The starting design is a 126-residue nanobody (VHH), modelled against an inclusion body protein from Marinilabiliaceae, or possibly one domain of it. No binding measurements lie behind this account, and every structure and outcome is a prediction.

Target sequence: MKKTIAIYVDTDSMIRFFKDDPAYGTGNKPYNADSFYSMDAPEVLFRGQHILQLEANCQYKIELKASSGKLQLTPIKYDKSFSKAPEGDMIFSMISDKTPTLEEWGQIIDLKNTKYEYTVDGLLLVKQGADGFFSVNTVQKITCFKNLKYSFLFKIAGTDKIGFIDPFISNRSEDDGKD

Starting design: QVQLQESGGGLVQAGGSLRLSCAASERRLSSNNRGWFRQGPGKEREFAAAISGSGGITYYADSVKGRFTISRDNDKNTVYLQMNSLKPDDTAVYYCAAKNGFLFFYVEDEDEYNYWGQGTQVTVSS

The predicted pose of the binder on its target:
Amino acid sequence: MKKTIAIYVDTDSMIRFFKDDPAYGTGNKPYNADSFYSMDAPEVLFRGQHILQLEANCQYKIELKASSGKLQLTPIKYDKSFSKAPEGDMIFSMISDKTPTLEEWGQIIDLKNTKYEYTVDGLLLVKQGADGFFSVNTVQKITCFKNLKYSFLFKIAGTDKIGFIDPFISNRSEDDGKD
Amino acid sequence: QVQLQESGGGLVQAGGSLRLSCAASERRLSSNNRGWFRQGPGKEREFAAAISGSGGITYYADSVKGRFTISRDNDKNTVYLQMNSLKPDDTAVYYCAAKNGFLFFYVEDEDEYNYWGQGTQVTVSS
Repeated sequence: MKKTIAIYVDTDSMIRFFKDDPAYGTGNKPYNADSFYSMDAPEVLFRGQHILQLEANCQYKIELKASSGKLQLTPIKYDKSFSKAPEGDMIFSMISDKTPTLEEWGQIIDLKNTKYEYTVDGLLLVKQGADGFFSVNTVQKITCFKNLKYSFLFKIAGTDKIGFIDPFISNRSEDDGKD
Repeated sequence: QVQLQESGGGLVQAGGSLRLSCAASERRLSSNNRGWFRQGPGKEREFAAAISGSGGITYYADSVKGRFTISRDNDKNTVYLQMNSLKPDDTAVYYCAAKNGFLFFYVEDEDEYNYWGQGTQVTVSS
């Protein structure tokens, strides 16, 4: 199954809300834009949150962009320079009492068909394709049920300001409620 | 409850060096961002240095740049602060801390840190 998902950030409202404090909107202190994003895809709102739902045996094409008529944004690489590298990162993290292994990521994500970097702190960094999309393929049967988050770091066009979002993911679409 | 244990403090002459260690006993802290803060006599606690869970990203307060080096050994779940060219103004109780979340943001803000050590005294004499 192929699914295309657009995640929109209201960059204008975000910039107005965070004001012109020069200590903020930097790589070290990016604006937290979790109150300014929305998704243009079928999703389940849970407690007022837009939740990306990862189903087994799916091909996701995910795009992060500014809302229509707003300041544009560019996803950026998650590294020590916070540079605008040619490819941005979609950052996946697993809420766990241990650093997630690459094998555990392979229980959710089809790593053979996903362009990624795996870090020593257990993050899975899905690389932006030349088409501007983040391609995420799931395995035929998901066998890891730990809670997940994804994050984007982005620069706002015409400014030196950096923002981020850090939402939750559901990967339990076929779960019958057993522990 | 305190999950972090500092060691390596002590008395040192100006111009000298010390290495602080911060061991974490809980595995969930092994990949978290870590920081060092310090509180000098009569001063508020201030940020000194931070390191990402991977060790690939570091950040320093201007007052310690070039003299202090933060590093980590994830096999030992331990973070180090190498302090060189010490000055009397570096006299402080040094605290290690760890924050929730895995992204390297807001590392200077002590309110973002959820786990703290007991502190170790560093005294730099003239």

Residues are numbered sequentially along each chain, with no antibody scheme. In the binder's CDR1, Arg28 pairs backbones with target Asp97, and Ser31 hydrogen-bonds to target Thr99. In CDR2, Ser54 meets target Val120 and Asp121. In CDR3, Phe105 rests against target Pro30, Leu153 and Phe164, while Tyr106 lies along the target loop from Asn28 to Pro30.

Each candidate is built from and compared with the working design, the best one so far. Mutated residues always belong to the binder.

The first candidate changes Arg27 to Asp in CDR1, and predicted binding is essentially unchanged. The arginine only grazes target Asp97 and the aspartate finds no lasting partner, so charge seems to matter little here. Arg27 stays.

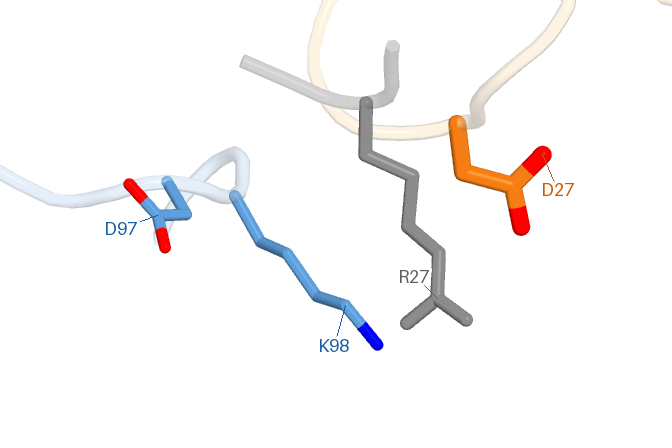
Arg27 to Asp near target Asp97 and Lys98, with the old side chain gray, the new one orange and target residues blue. Dashes in these pictures mark polar contacts in a single prediction; a bond that most other predictions lack is treated as absent in the text.

Phe105 to Thr, in CDR3, weakens predicted binding. The ring lies against target Pro30, Leu153 and Phe164, whereas the threonine variant cannot be placed reliably on the target. A small polar side chain probably covers this hydrophobic patch poorly, and Phe105 is retained.

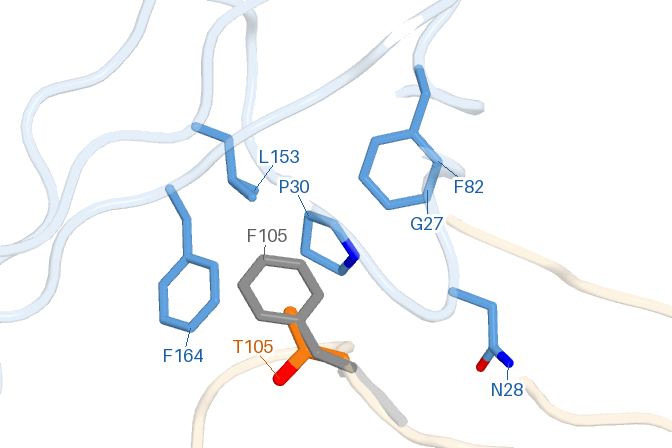
Phe105 to Thr, with target Pro30, Phe82, Leu153 and Phe164.

With Arg28 to Thr in CDR1, predicted binding is stronger, and the mutation enters the working design. Arginine's backbone bond and close contact with target Asp97 dwindle to a light touch. Binder Ile57 gains target Tyr78 while Ser54 loses target Val120. These contacts do not readily explain the gain.

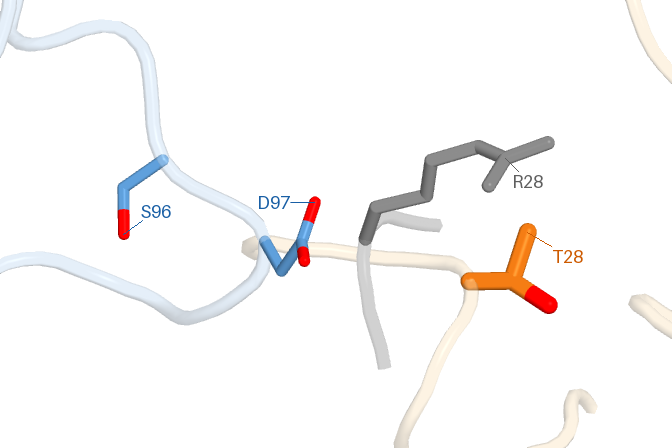
Arg28 to Thr beside target Ser96 and Asp97.

Ser30 to Thr, also in CDR1, gives weaker predicted binding and is dropped. Serine has no stable partner, and threonine merely brushes target Ile95. Binder Ile57 loses target Tyr78 and Asp79, and Tyr106 loses target Phe164, so the added methyl may disturb the wider fit.

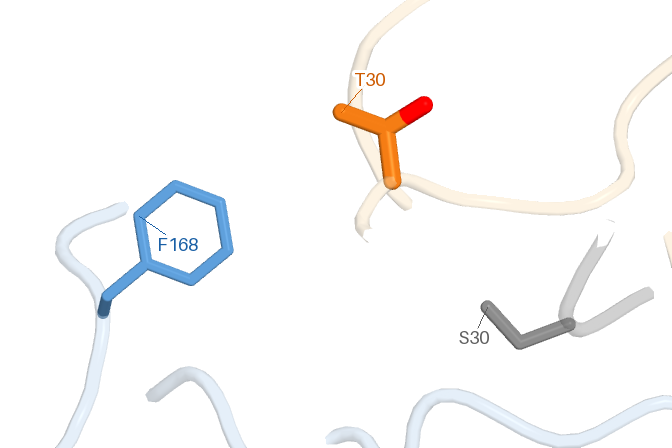
Ser30 to Thr near target Phe168, with the old binder overlaid on the new pose.

One candidate combines Ser31 to Thr, Asn100 to Arg and Phe105 to Ile. Predicted binding strengthens, and all three join the working design. Residue 31 moves its hydrogen bond from target Thr99 to the Asp97 backbone, and the previously unengaged residue 100 just reaches Asp97. Ile105 covers less than the ring did but keeps target Phe82 and Phe164, suggesting that an aliphatic side chain can serve there. No single mutation can be credited.

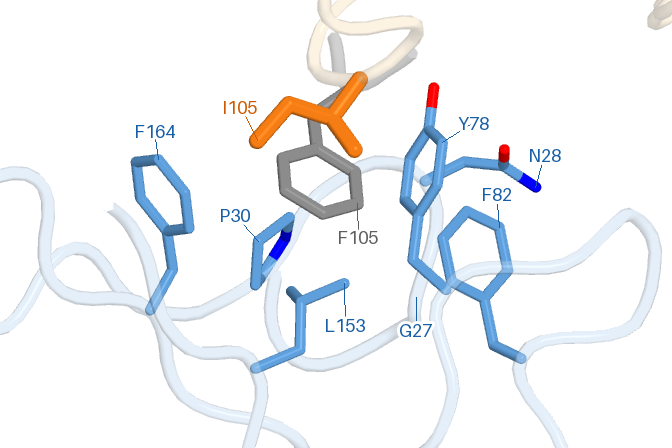
Phe105 to Ile, with target Pro30, Tyr78, Phe82, Leu153 and Phe164.

Changing CDR3's Glu108 to Gly makes predicted binding weaker. Glutamate lies against the oppositely charged target Lys29, a contact glycine cannot make, and binder Phe102 loses target Lys98 to Pro100. Both the missing charge and a looser loop could contribute. Glu108 remains.

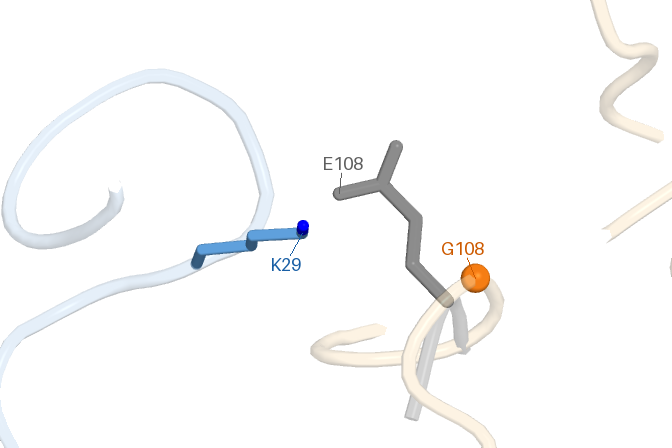
Glu108 to Gly beside target Lys29.

For Ser54 to Asn in CDR2, the prediction is weaker binding, so serine stays. Asparagine keeps the contact with target Val120 and the backbone bond to Asp121, but lacks serine's side-chain bond to that aspartate. A short hydroxyl probably suits the spacing better. Binder Phe102 also slides toward target Ser93 to Ile95.

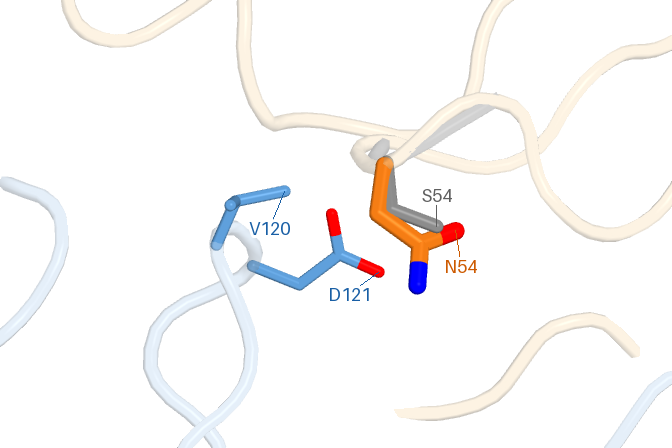
Ser54 to Asn at target Val120 and Asp121, with the old binder overlaid on the new pose.

Thr31 to Asn, Ser54 to Asn and Tyr106 to Phe together weaken predicted binding, and none is kept. Asn31 bonds to target Thr99 instead of Asp97, and Asn54 again lacks the side-chain bond to target Asp121. Phe106 preserves the ring contacts but has no hydroxyl for the target Pro30 backbone. Asn54 is unfavorable alone, so the cost of the others is uncertain.

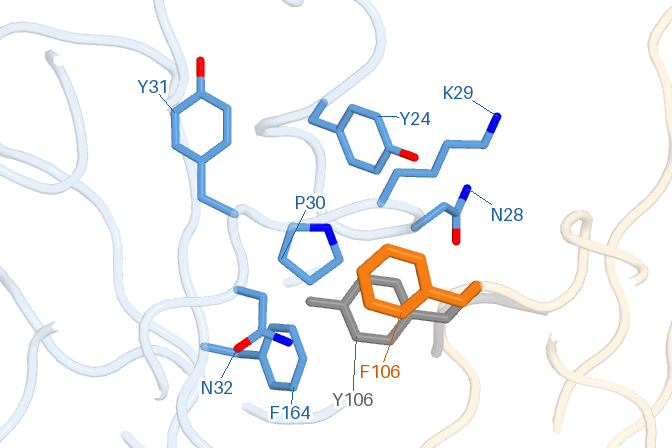
Tyr106 to Phe, with target Tyr24, Asn28, Lys29, Pro30 and Phe164.

Ser54 to Tyr leaves predicted binding weaker and is set aside. The ring reaches target Glu117 and Thr119, giving up Val120 and the side-chain bond to Asp121. The binder shifts, and its Phe102 leaves target Lys98 to Pro100. As with asparagine, a larger residue seems to fit less well.

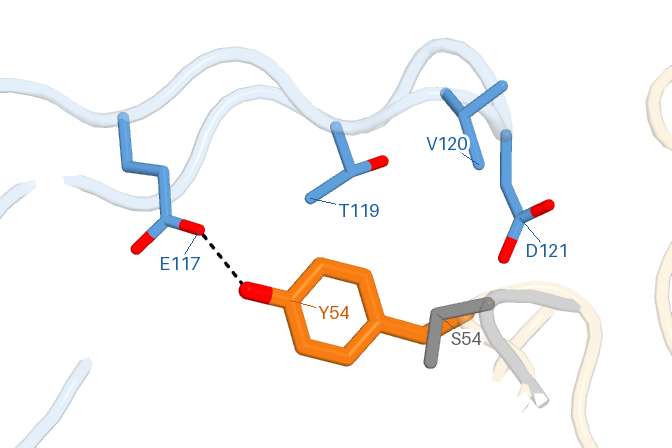
Ser54 to Tyr near target Glu117, Thr119, Val120 and Asp121, with the old binder overlaid on the new pose.

Gly101 to Asn in CDR3 yields stronger predicted binding and is carried forward. Where glycine has no lasting contact, asparagine hydrogen-bonds to target Ser93 and leans on Ile95. Binder Asn32 also engages target Ser96 and Asp97, and Arg100 meets target Ile95. The amide plausibly anchors the loop and helps seat its neighbors.

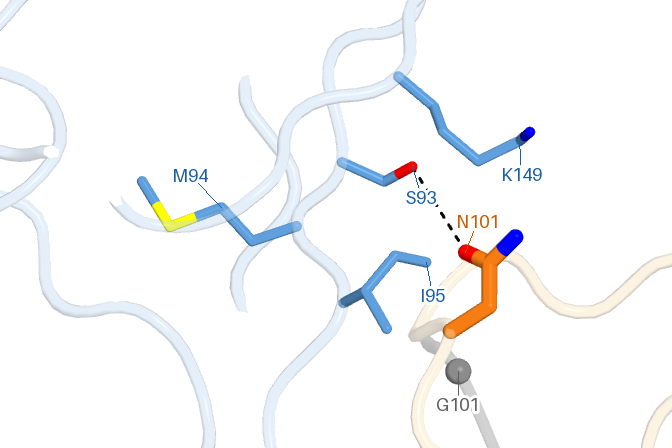
Gly101 to Asn, with target Ser93, Met94, Ile95 and Lys149.

When CDR1's Asn33 is changed to Pro, predicted binding is stronger, and the working design takes the proline. Neither residue holds a contact with the target, but neighboring binder Asn32 gains a bond to the target Lys98 backbone. Proline restricts backbone motion and may hold the loop in a useful shape.

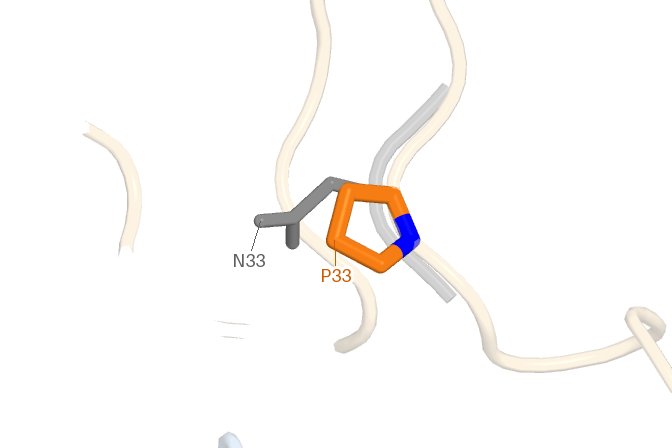
Asn33 to Pro, with no target residue close enough to be drawn.

Phe102 to Pro, in CDR3, weakens predicted binding and is discarded. The aromatic ring spans target Ser96, Lys98, Thr99 and Pro100, while proline touches Ser93 and Leu123 instead. Binder Asn32 and Gly53 lose their bonds to target Lys98 and Asp121. Lost coverage and a constrained backbone could both be responsible.

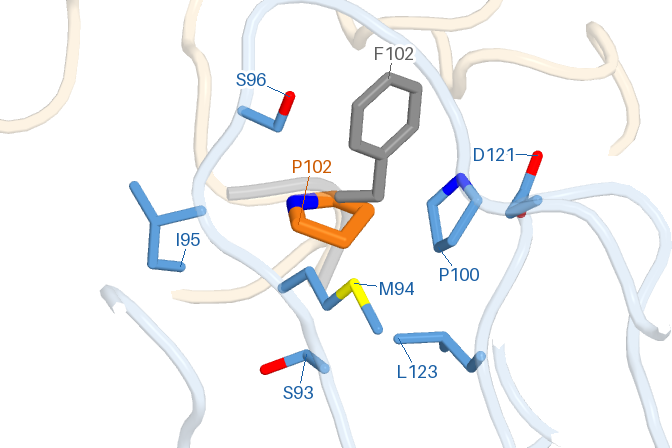
Phe102 to Pro, with target Ser93, Ser96, Pro100 and Leu123.

Phe104 to Tyr adds a hydroxyl to CDR3, and predicted binding is much weaker. The backbone bond to target Tyr78 survives and a contact with Lys80 appears, while binder Asn32 loses its bond to target Lys98. Such modest changes do not account for so large a drop. Phe104 stays.

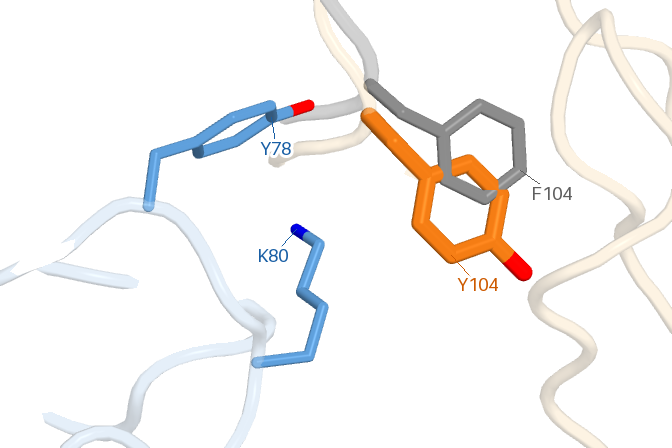
Phe104 to Tyr beside target Tyr78 and Lys80.

A candidate with Leu29 to Ile, Asn32 to Ser and Arg100 to Tyr has far weaker predicted binding and goes no further. Ile29 loses leucine's backbone pairing with target Asp97, and Ser32 loses asparagine's bonds to the target Ser96 and Lys98 backbones. Tyr100 still touches target Ile95 but lacks arginine's salt bridge to Asp97 and backbone bond to Ser96. The loss probably reflects a general release of this loop, though the individual shares are unknown.

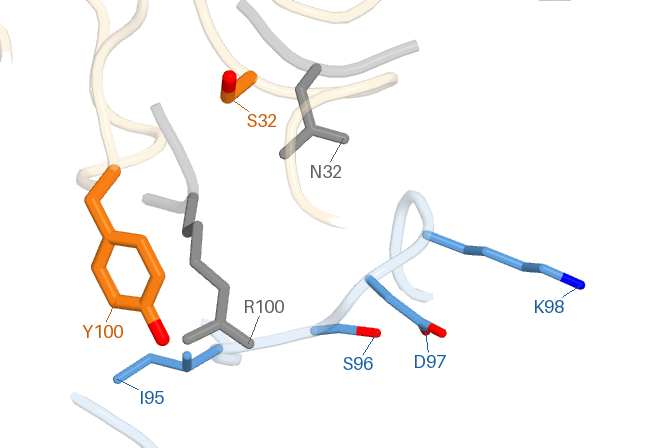
Arg100 to Tyr and Asn32 to Ser, with target Ile95, Ser96, Asp97 and Lys98.

Combining Thr31 to Asn, Tyr106 to Val and Tyr115 to Arg gives weaker predicted binding, leaving the working design as it is. Asn31 keeps a bond to target Thr99 and adds contacts with Asp97 and Lys98. Val106 still touches target Pro30 and Phe164 but loses tyrosine's hydrogen bonds. In CDR3, Arg115 gives up tyrosine's hold on target Asp97 despite its complementary charge. The binder also shifts, so the causes cannot be separated.

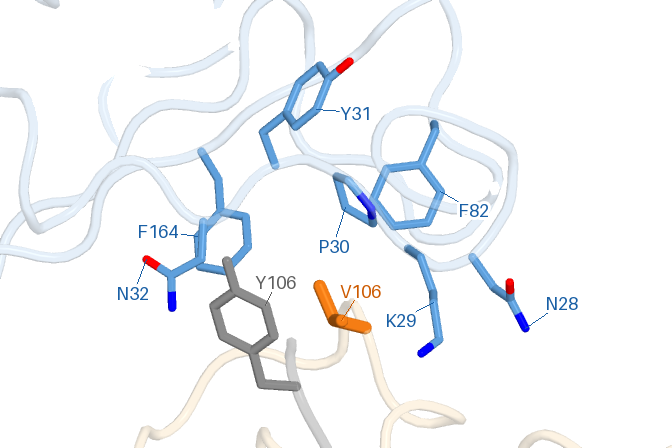
Tyr106 to Val, with target Asn28, Lys29, Pro30, Asn32 and Phe164.

With Asn32 to Lys alone, predicted binding becomes much weaker, and asparagine is retained. Lysine keeps the bond to the target Ser96 backbone but loses Asp97 and Lys98. Binder Arg100 also loses its salt bridge and backbone bond. A compact amide seems to bridge this loop in a way that neither long lysine nor short serine does.

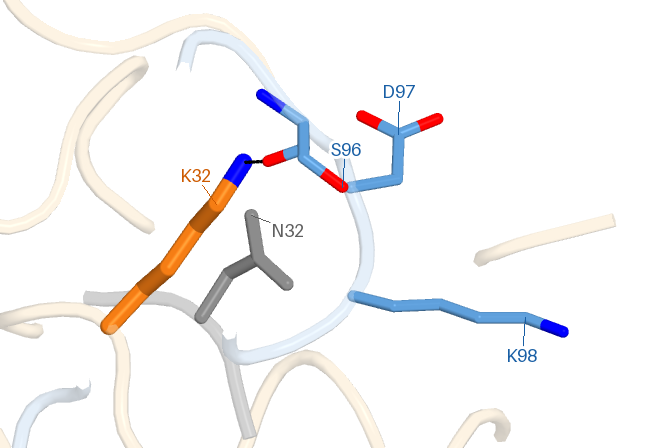
Asn32 to Lys at target Ser96, Asp97 and Lys98.

Thr28 to Ser, Thr31 to Ile and Arg100 to Asn jointly make predicted binding far weaker and are not adopted. Ser28 only skims target Asp97, and Ile31 has no hydroxyl to maintain threonine's bonding to target Thr99. Asn100 keeps target Ile95 and Ser96 but loses the salt bridge. The missing polar links are a likely cause, though none is tested alone.

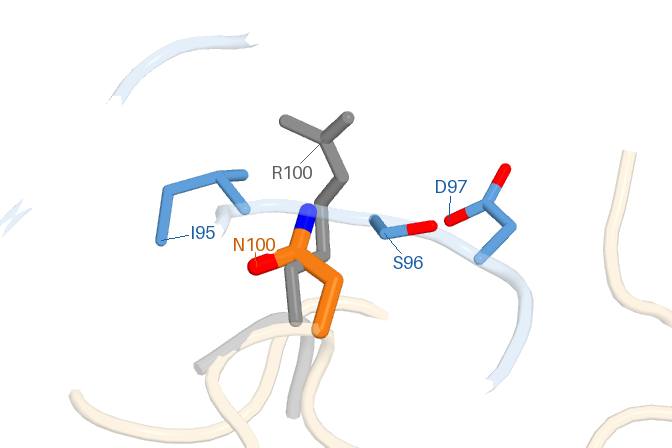
Arg100 to Asn, with target Ile95, Ser96 and Asp97.

The best design overall carries Arg28 to Thr, Ser31 to Thr, Asn33 to Pro, Asn100 to Arg, Gly101 to Asn and Phe105 to Ile. Its predicted binding is much stronger than the starting design's, and its interface is modelled with confidence.

Final design: QVQLQESGGGLVQAGGSLRLSCAASERTLSTNPRGWFRQGPGKEREFAAAISGSGGITYYADSVKGRFTISRDNDKNTVYLQMNSLKPDDTAVYYCAAKRNFLFIYVEDEDEYNYWGQGTQVTVSS

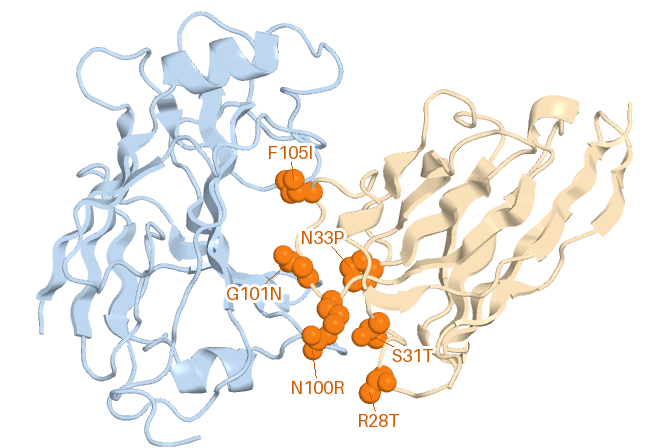
The final complex, with the target pale blue, the binder pale orange and side chains that differ from the start as orange spheres.

The predictions favor a close polar fit to the target stretch from Ser93 to Pro100. On the binder, that means amides at 32 and 101, a ring at 102 and, just behind the contact surface, proline at 33. Leu29, a hydroxyl at 31, and Arg100 and Tyr115 facing target Asp97 complete this network, although their support comes from combined mutations.

On the target's hydrophobic patch around Pro30, Phe82, Leu153 and Phe164, the models favor a sizable nonpolar residue at binder position 105, with Tyr106 bonding to the adjacent backbone. They also prefer an acidic residue at 108 facing target Lys29 and a small serine at 54 facing target Asp121.

The changes predicted to weaken binding most are lysine at 32, tyrosine at 104 and combinations that strip contacts around target Asp97. The predictions also argue against larger residues at 30 and 54, proline at 102, threonine at 105 and glycine at 108.